Designing a minibinder against hybrid signal transduction histidine kinase L

Our target is hybrid signal transduction histidine kinase L from Geobacteraceae, possibly a single domain of it: MDLHKCLIVDDEELARETLSLLLTGVECEMAKDGNEAVAKFEKSLDDGNRFDLVFLDIVMPELNGHETGKALRKREKDRNIPVGERTKIVMLTALNSPNDVMESMMSSQSSAYLVKPVEPQKLRETLSKIGLKIPK

The starting binder has this sequence: SIEETIEFIVLLIKRVKHKKIKKIAKKFVKAVKNGDSIKKLKKLLKQAENAFDNTKFKKDKDEAIALILVDQIDELLNLVKIANQ

Here is the predicted structure of the unmutated complex.
Amino acid sequence: MDLHKCLIVDDEELARETLSLLLTGVECEMAKDGNEAVAKFEKSLDDGNRFDLVFLDIVMPELNGHETGKALRKREKDRNIPVGERTKIVMLTALNSPNDVMESMMSSQSSAYLVKPVEPQKLRETLSKIGLKIPK
Amino acid sequence: SIEETIEFIVLLIKRVKHKKIKKIAKKFVKAVKNGDSIKKLKKLLKQAENAFDNTKFKKDKDEAIALILVDQIDELLNLVKIANQ
Repeated sequence: MDLHKCLIVDDEELARETLSLLLTGVECEMAKDGNEAVAKFEKSLDDGNRFDLVFLDIVMPELNGHETGKALRKREKDRNIPVGERTKIVMLTALNSPNDVMESMMSSQSSAYLVKPVEPQKLRETLSKIGLKIPK
Repeated sequence: SIEETIEFIVLLIKRVKHKKIKKIAKKFVKAVKNGDSIKKLKKLLKQAENAFDNTKFKKDKDEAIALILVDQIDELLNLVKIANQ
């Protein structure tokens, strides 16, 4: 179901705010870099109040989104979280060729992708594929 | 789409080294093409998840490919559920 809690990882404040406006009724936590993302993600695992979804921007080189994605997955693996219970990661990308997207998804260990700029209809389609929807 | 997701799964099947997950993924794709029940598809997904969880991967690349393949099988199941509504 319903998407209740997500983490938006992007080094640009306007980008984080813009995406959150498409997510009406969702609890959105923000991270401006990989270190902040990992810290918030770890806390959510330890508190038992896990994110349903992470939006991970890899477009901006300073964010190092591929390494951030790997680090999130490592935290789940270290805690022996079964693959079917792991958080969904949606990679935000400028890439549009199938081979480039596949390599980027493997590098970030993401579940799905969205091409920036994020369009509302495409966001809903992508969430549906990973079994989520924005609440009414 | 269902067809696009199947094509992506086929590419991942060619790259995955984990024999059990590869076999389950092939069965899953065949089951979708045959129009098999949601119950059967859920059982195959759980088998793939269990196979992943019971494996100690030596190389991060091998684990990443297997993880994405399991995620894509889950996505295909969700797409089939939507199409059946």

All the structures and effects on binding described here come from computational prediction, and none from laboratory measurement.

We begin with D53→I in the binder's third helix, which is predicted to bind far worse. The aspartate rests against target P82 and V83 and hydrogen-bonds to the backbone of V83. With isoleucine, the binder cannot be placed reliably on the target. An isoleucine side chain cannot form hydrogen bonds, so the loss of that polar anchor is a plausible cause.

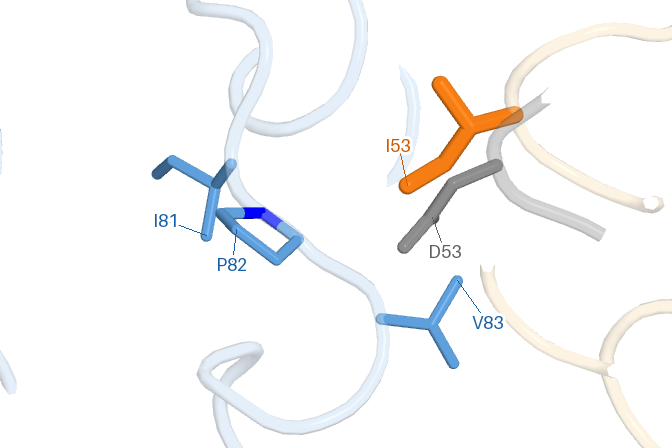
Binder D53→I is shown beside target I81, P82 and V83, with the old side chain gray, the new one orange and target residues blue. The close-ups each come from a single predicted structure, whose polar contacts are dashed; the discussion ignores those that don't recur across predictions.

Next, F8→Y and L12→K in helix 1 come together with D53→Y, and the predicted effect is strongly negative. Originally, binder F8 lies against target M102 and M105, and binder L12 just grazes M102. The variant has no trustworthy pose. It brings polar groups toward two methionines and also removes the aspartate, so we cannot single out a cause.

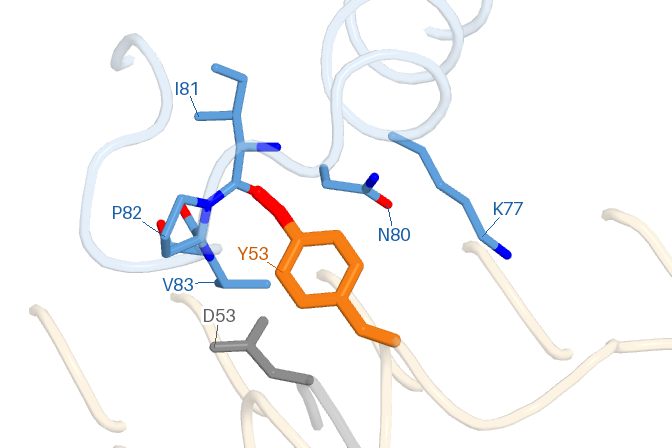
Binder D53→Y appears with target K77, P82 and V83.

E63→I, in helix 4, is heavily disfavored by the calculation. The glutamate lies along target K77 and forms a salt bridge with it. Isoleucine offers that lysine no opposite charge, and the modelled complex becomes uncertain, which suggests that this charge pair helps position the binder.

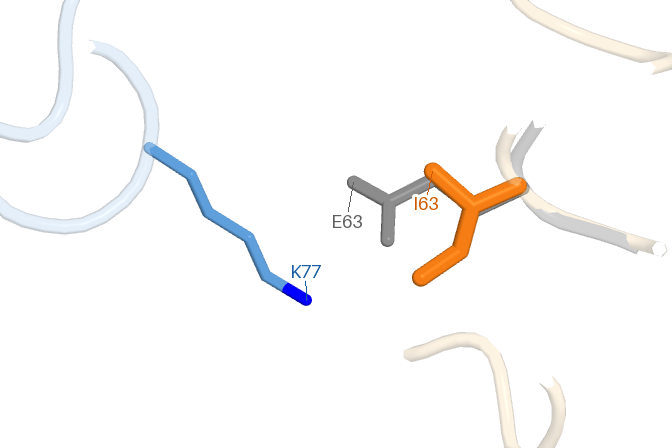
Binder E63→I is shown near target K77, with the variant laid onto the earlier design's pose.

Further along helix 4, L67→V is predicted to bind worse. Leucine reaches target R73, whereas the shorter valine only brushes target V83 and R86. Binder D71 gains a salt bridge with target R86, but binder E63, A64 and V70 lose their packing against target K77, Q109 and V83, respectively. Leucine's reach seems to help seat this whole stretch.

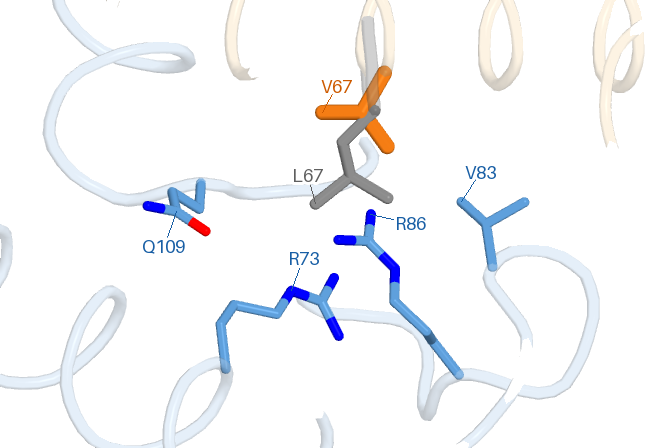
Binder L67→V is drawn among target R73, V83, R86 and Q109.

Now take L12→H, R15→E and D53→I, a combination computed to be very unfavorable. Binder R15, in helix 1, normally pairs with target E103 and leans on M106, so a glutamate there could be repelled. Histidine replaces a leucine that hardly meets the target. No dependable pose emerges, and since D53→I does comparable harm alone, we learn little about the other two mutations.

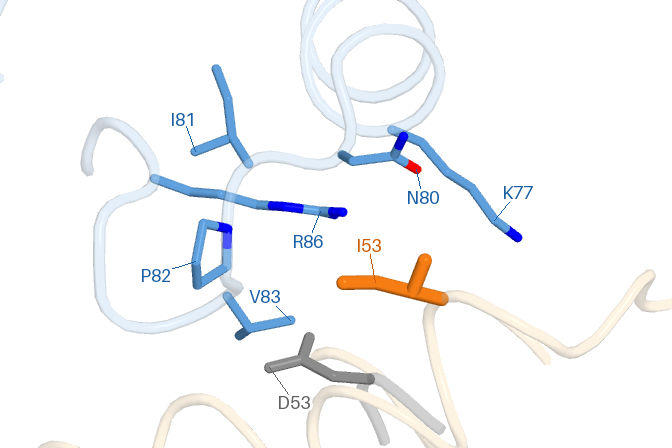
Binder D53→I is shown with target residues including P82, V83 and R86.

With F8→V, R15→D and V70→R, the design is predicted to bind much worse. These mutations shrink the side chain on target M102 and M105, put an acid near target E103, and replace a small hydrophobic neighbor of target V83 with a long, charged one. Any of these could contribute, and the new arrangement is too uncertain to interpret.

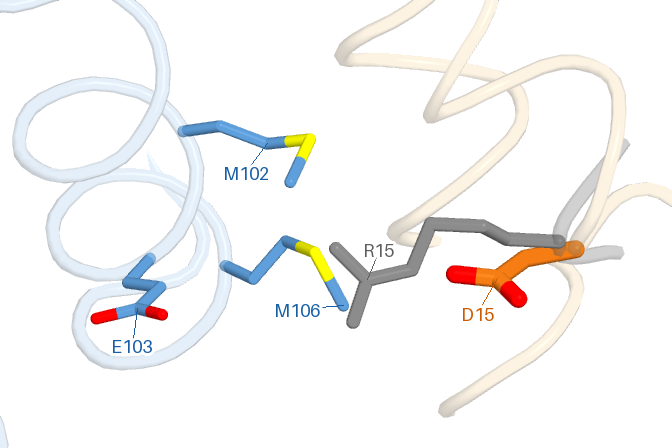
Binder R15→D appears beside target M102, E103 and M106.

L67→D, I68→D and N78→T, all in helix 4, are strongly disfavored by the calculation. Beforehand, binder L67 touches target R73, binder I68 covers target M105 and M106, and binder N78 hydrogen-bonds to the backbone of target K129. Afterward there is no reliable placement. Burying two adjacent acids where hydrocarbon used to sit is probably costly, although the threonine may share the blame.

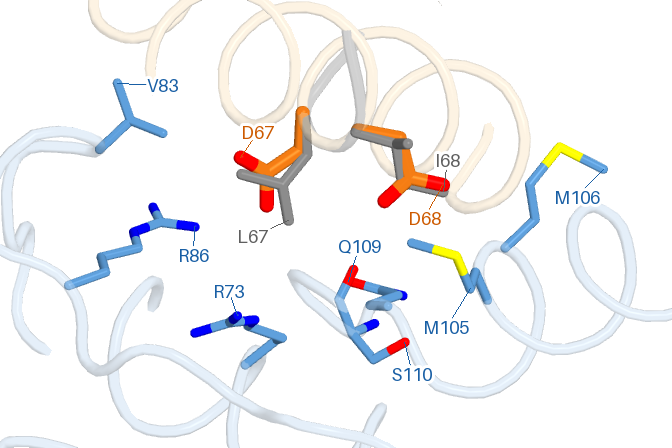
Binder I68→D and L67→D are shown near target R73, M105 and M106, with the variant laid onto the earlier design's pose.

For A64→H, V70→I and E75→W, the predicted effect is again large and negative. The original residues meet the target at Q109, at V83, and at K129 and I130, respectively. Each replacement is bulkier, so crowding along helix 4 is a reasonable guess, though we have no credible pose to check it against. The starting sequence is still our working design.

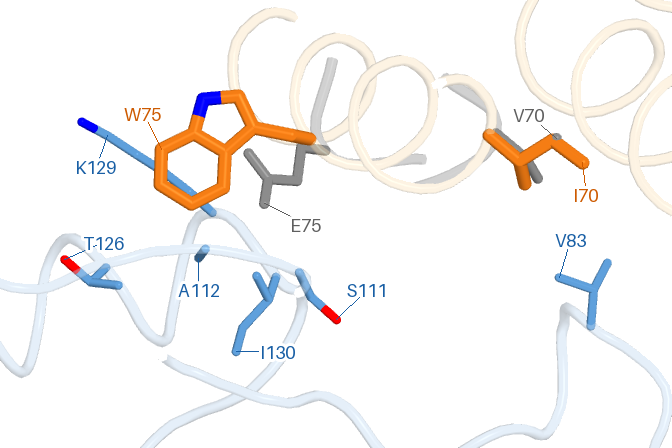
Binder E75→W and V70→I are drawn with target V83, K129 and I130.

I68→V is predicted to bind far better, and it becomes the working design. Valine is one carbon smaller, yet it still touches target M105 and M106. Elsewhere, binder L67 gains contact with target Q109 and binder N78 settles against target K129, while binder E75 loses target I130. Perhaps the smaller side chain lets helix 4 sit more comfortably while keeping the contact hydrophobic.

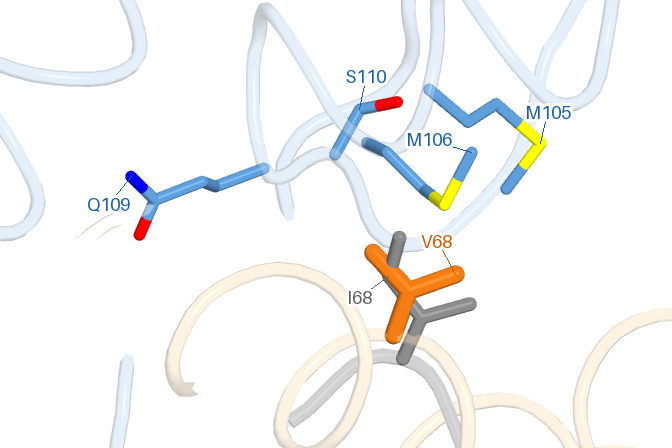
Binder I68→V is shown among target M105, M106, Q109 and S110.

On that background, E75→S is computed to be highly favorable, and we carry it forward too. Serine touches target K129, as the glutamate does. The differences lie nearby: binder D71 gains a salt bridge with target K88 and binder L67 reaches target V83, although binder V68 loses target M106. You might expect an acid to suit a neighboring lysine, but this glutamate makes no salt bridge with it in the model. A small residue may leave the helix freer to make other contacts.

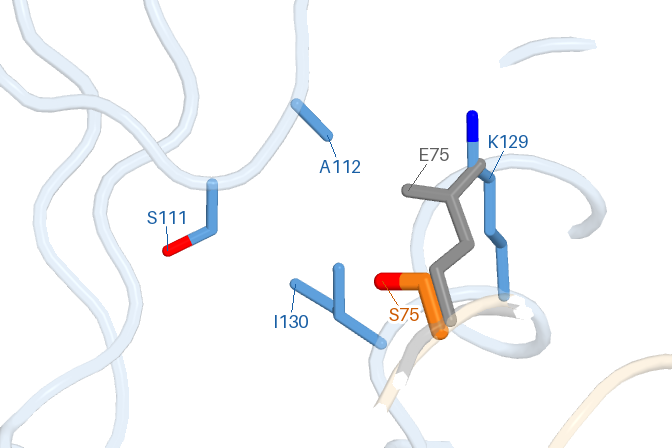
Binder E75→S appears with target S111, K129 and I130.

F8→I and R15→N in helix 1, with E49→M in helix 3, leave predicted binding about the same. Position 8 keeps target M105 but loses M102. The asparagine gives up arginine's contacts with target E103 and M106 and merely skims M102. Methionine keeps glutamate's contact with target V83 and adds G84. Binder T5 also picks up target K129, and binder E7 and L11 pick up target P98, while binder D53 loses its packing on V83. Gains may offset losses, and the working design stays as it is.

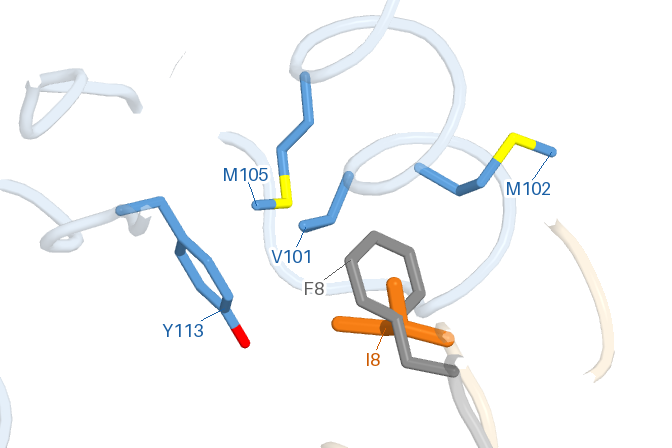
Binder F8→I is drawn beside target V101, M102, M105 and Y113.

The calculation is essentially indifferent to E7→F. This helix 1 glutamate has no stable partner, while the phenylalanine lies against target P98. Binder F8 trades target M105 for P98 and Y113, and binder E4 hydrogen-bonds to that tyrosine. The contacts rearrange without an evident net benefit, and the mutation is not retained here.

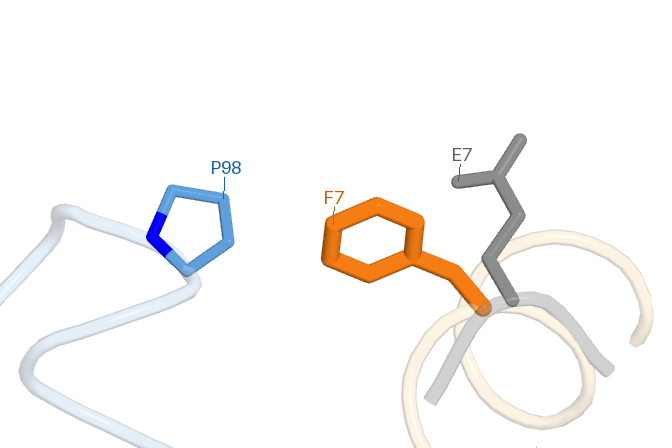
Binder E7→F is shown next to target P98.

R15→K is computed to be roughly neutral. Lysine preserves the salt bridge with target E103 and the contact with M106, and it adds M102, while binder L67 loses target R73 and Q109. Either long, positive side chain appears to serve, and the working design keeps arginine.

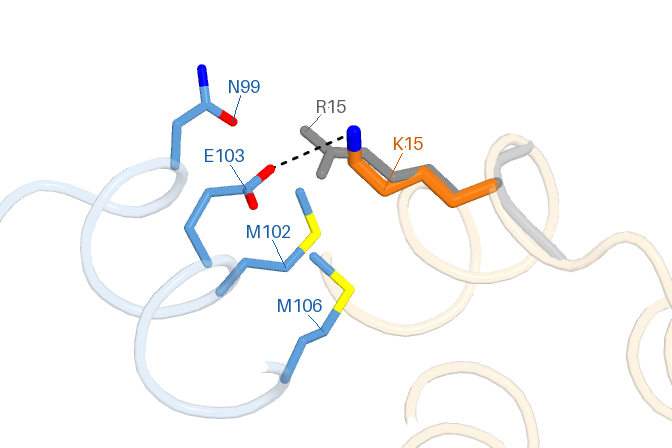
Binder R15→K appears with target M102, E103 and M106.

What about F8→I alone? It is predicted to bind about as well as the working design, and is set aside. The ring's contacts with target M102 and M105 give way to a faint touch on V101. Once more, binder T5 finds target K129, and binder E7 and L11 find target P98, so helix 1 may be compensating for the missing ring.

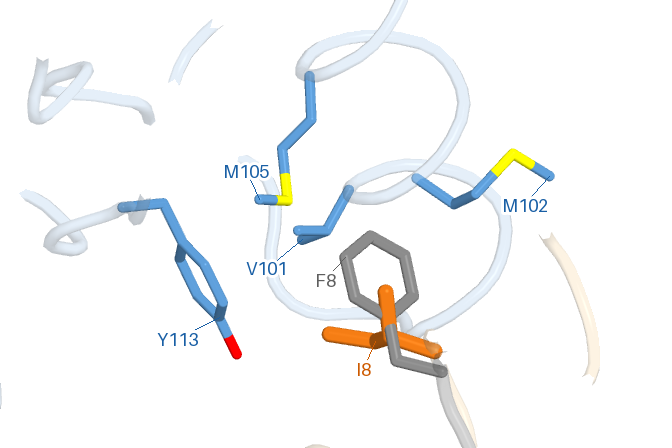
Binder F8→I is shown among target V101, M102, M105 and Y113.

Near the end of helix 4, I82→A has no appreciable predicted effect. Isoleucine touches target S128, and alanine makes no lasting contact at all. That contact apparently contributes little, and the working design is unchanged.

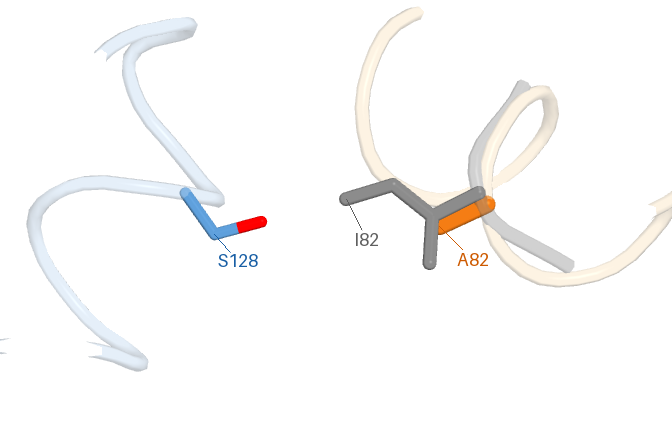
Binder I82→A is drawn beside target S128.

Together, R15→K, D36→E and E49→Y come out about even in the calculation and are not carried forward. Lysine again pairs with target E103 and touches M102 and M106. Binder position 36, in a loop, has no consistent contact with either acid in place. Tyrosine extends the contact at target V83 to G84, but binder V70 loses V83, and binder L67 loses target R73 and Q109. These changes may simply cancel.

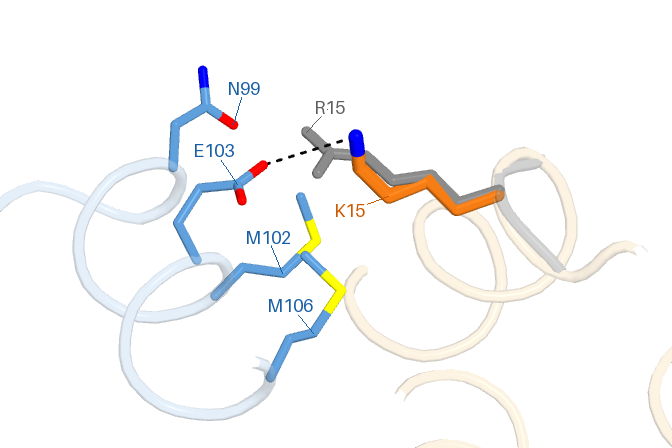
Binder R15→K is shown with target N99, M102, E103 and M106.

E7→F, V10→K and L11→Y, all in helix 1, are favored by the calculation, and all three enter the working design. Position 7 goes from having no stable partner to resting on target M102. Tyrosine keeps leucine's contact with M102, adds target M106 and hydrogen-bonds to target E103. Position 10 makes no lasting contact before or after. Meanwhile, binder L67 exchanges target Q109 for R86, and binder D53 loses its packing on target V83. Aromatic rings generally sit well against methionine, and since E7→F alone is neutral, the tyrosine is an appealing explanation. No design isolates it, however, so the credit belongs to the group.

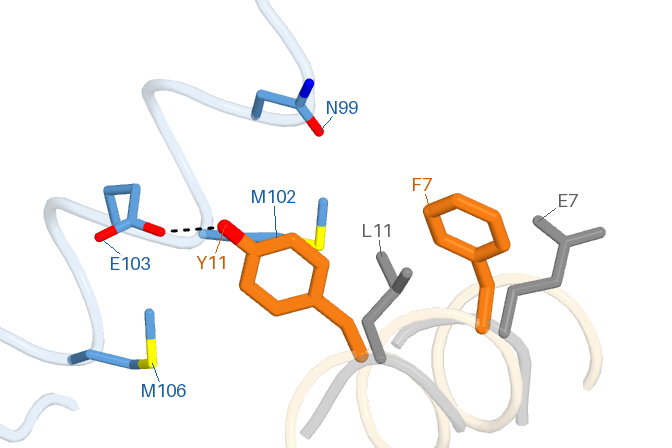
Binder L11→Y and E7→F appear beside target N99, M102, E103 and M106.

From there, Y11→F, L12→I and L79→Y give a design predicted to bind worse. Phenylalanine still covers target M102 and M106, but without the hydroxyl it loses the hydrogen bond to E103. Binder L12 by now rests on target M106, which isoleucine scarcely reaches. In helix 4, position 79 touches target K129 with either residue, and binder V68 regains target M106. The missing hydrogen bond and the looser fit at position 12 are plausible causes, though we cannot separate the three mutations. None is kept.

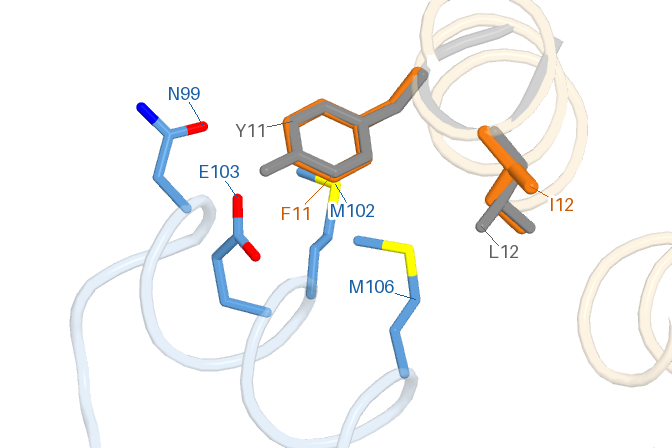
Binder Y11→F and L12→I are drawn with target M102, E103 and M106.

The best design overall carries E7→F, V10→K, L11→Y, I68→V and E75→S. It is predicted to bind far better than the start, with a confidently modelled interface, and its sequence is: SIEETIFFIKYLIKRVKHKKIKKIAKKFVKAVKNGDSIKKLKKLLKQAENAFDNTKFKKDKDEAIALVLVDQIDSLLNLVKIANQ

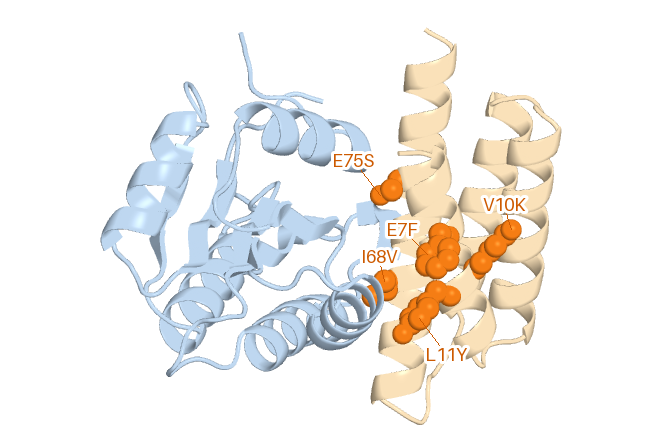
The whole final complex is shown with the target pale blue, the binder pale orange and the side chains that differ from the start as orange spheres.

So what does this target want from a binder? Over target M102, M105 and M106, the predictions favor an aromatic and hydrophobic face on helix 1, here F7, F8, Y11 and L12, with the tyrosine also hydrogen-bonding to target E103. Isoleucine at binder position 8 and lysine at 15 are tolerated where tested. Around target P82 and V83, the favored arrangement has binder D53 hydrogen-bonding to the backbone, while binder E49, F52, L67 and V70 surround the valine.

Along helix 4, the predictions favor acids that pair with target lysines: binder E63 with K77, and binder D71 and D74 with K88. Binder Q72 and N78 add hydrogen bonds to the target backbone at S111 and K129. Size matters position by position on this helix, with leucine preferred over valine at 67, valine over isoleucine at 68, and serine over glutamate at 75.

Above all, the predictions argue against replacing binder D53 or E63 with a hydrophobic residue such as isoleucine. More tentatively, because the evidence comes from combined mutations, they disfavor acids at binder positions 15, 67 and 68, and added bulk at 64, 70 and 75.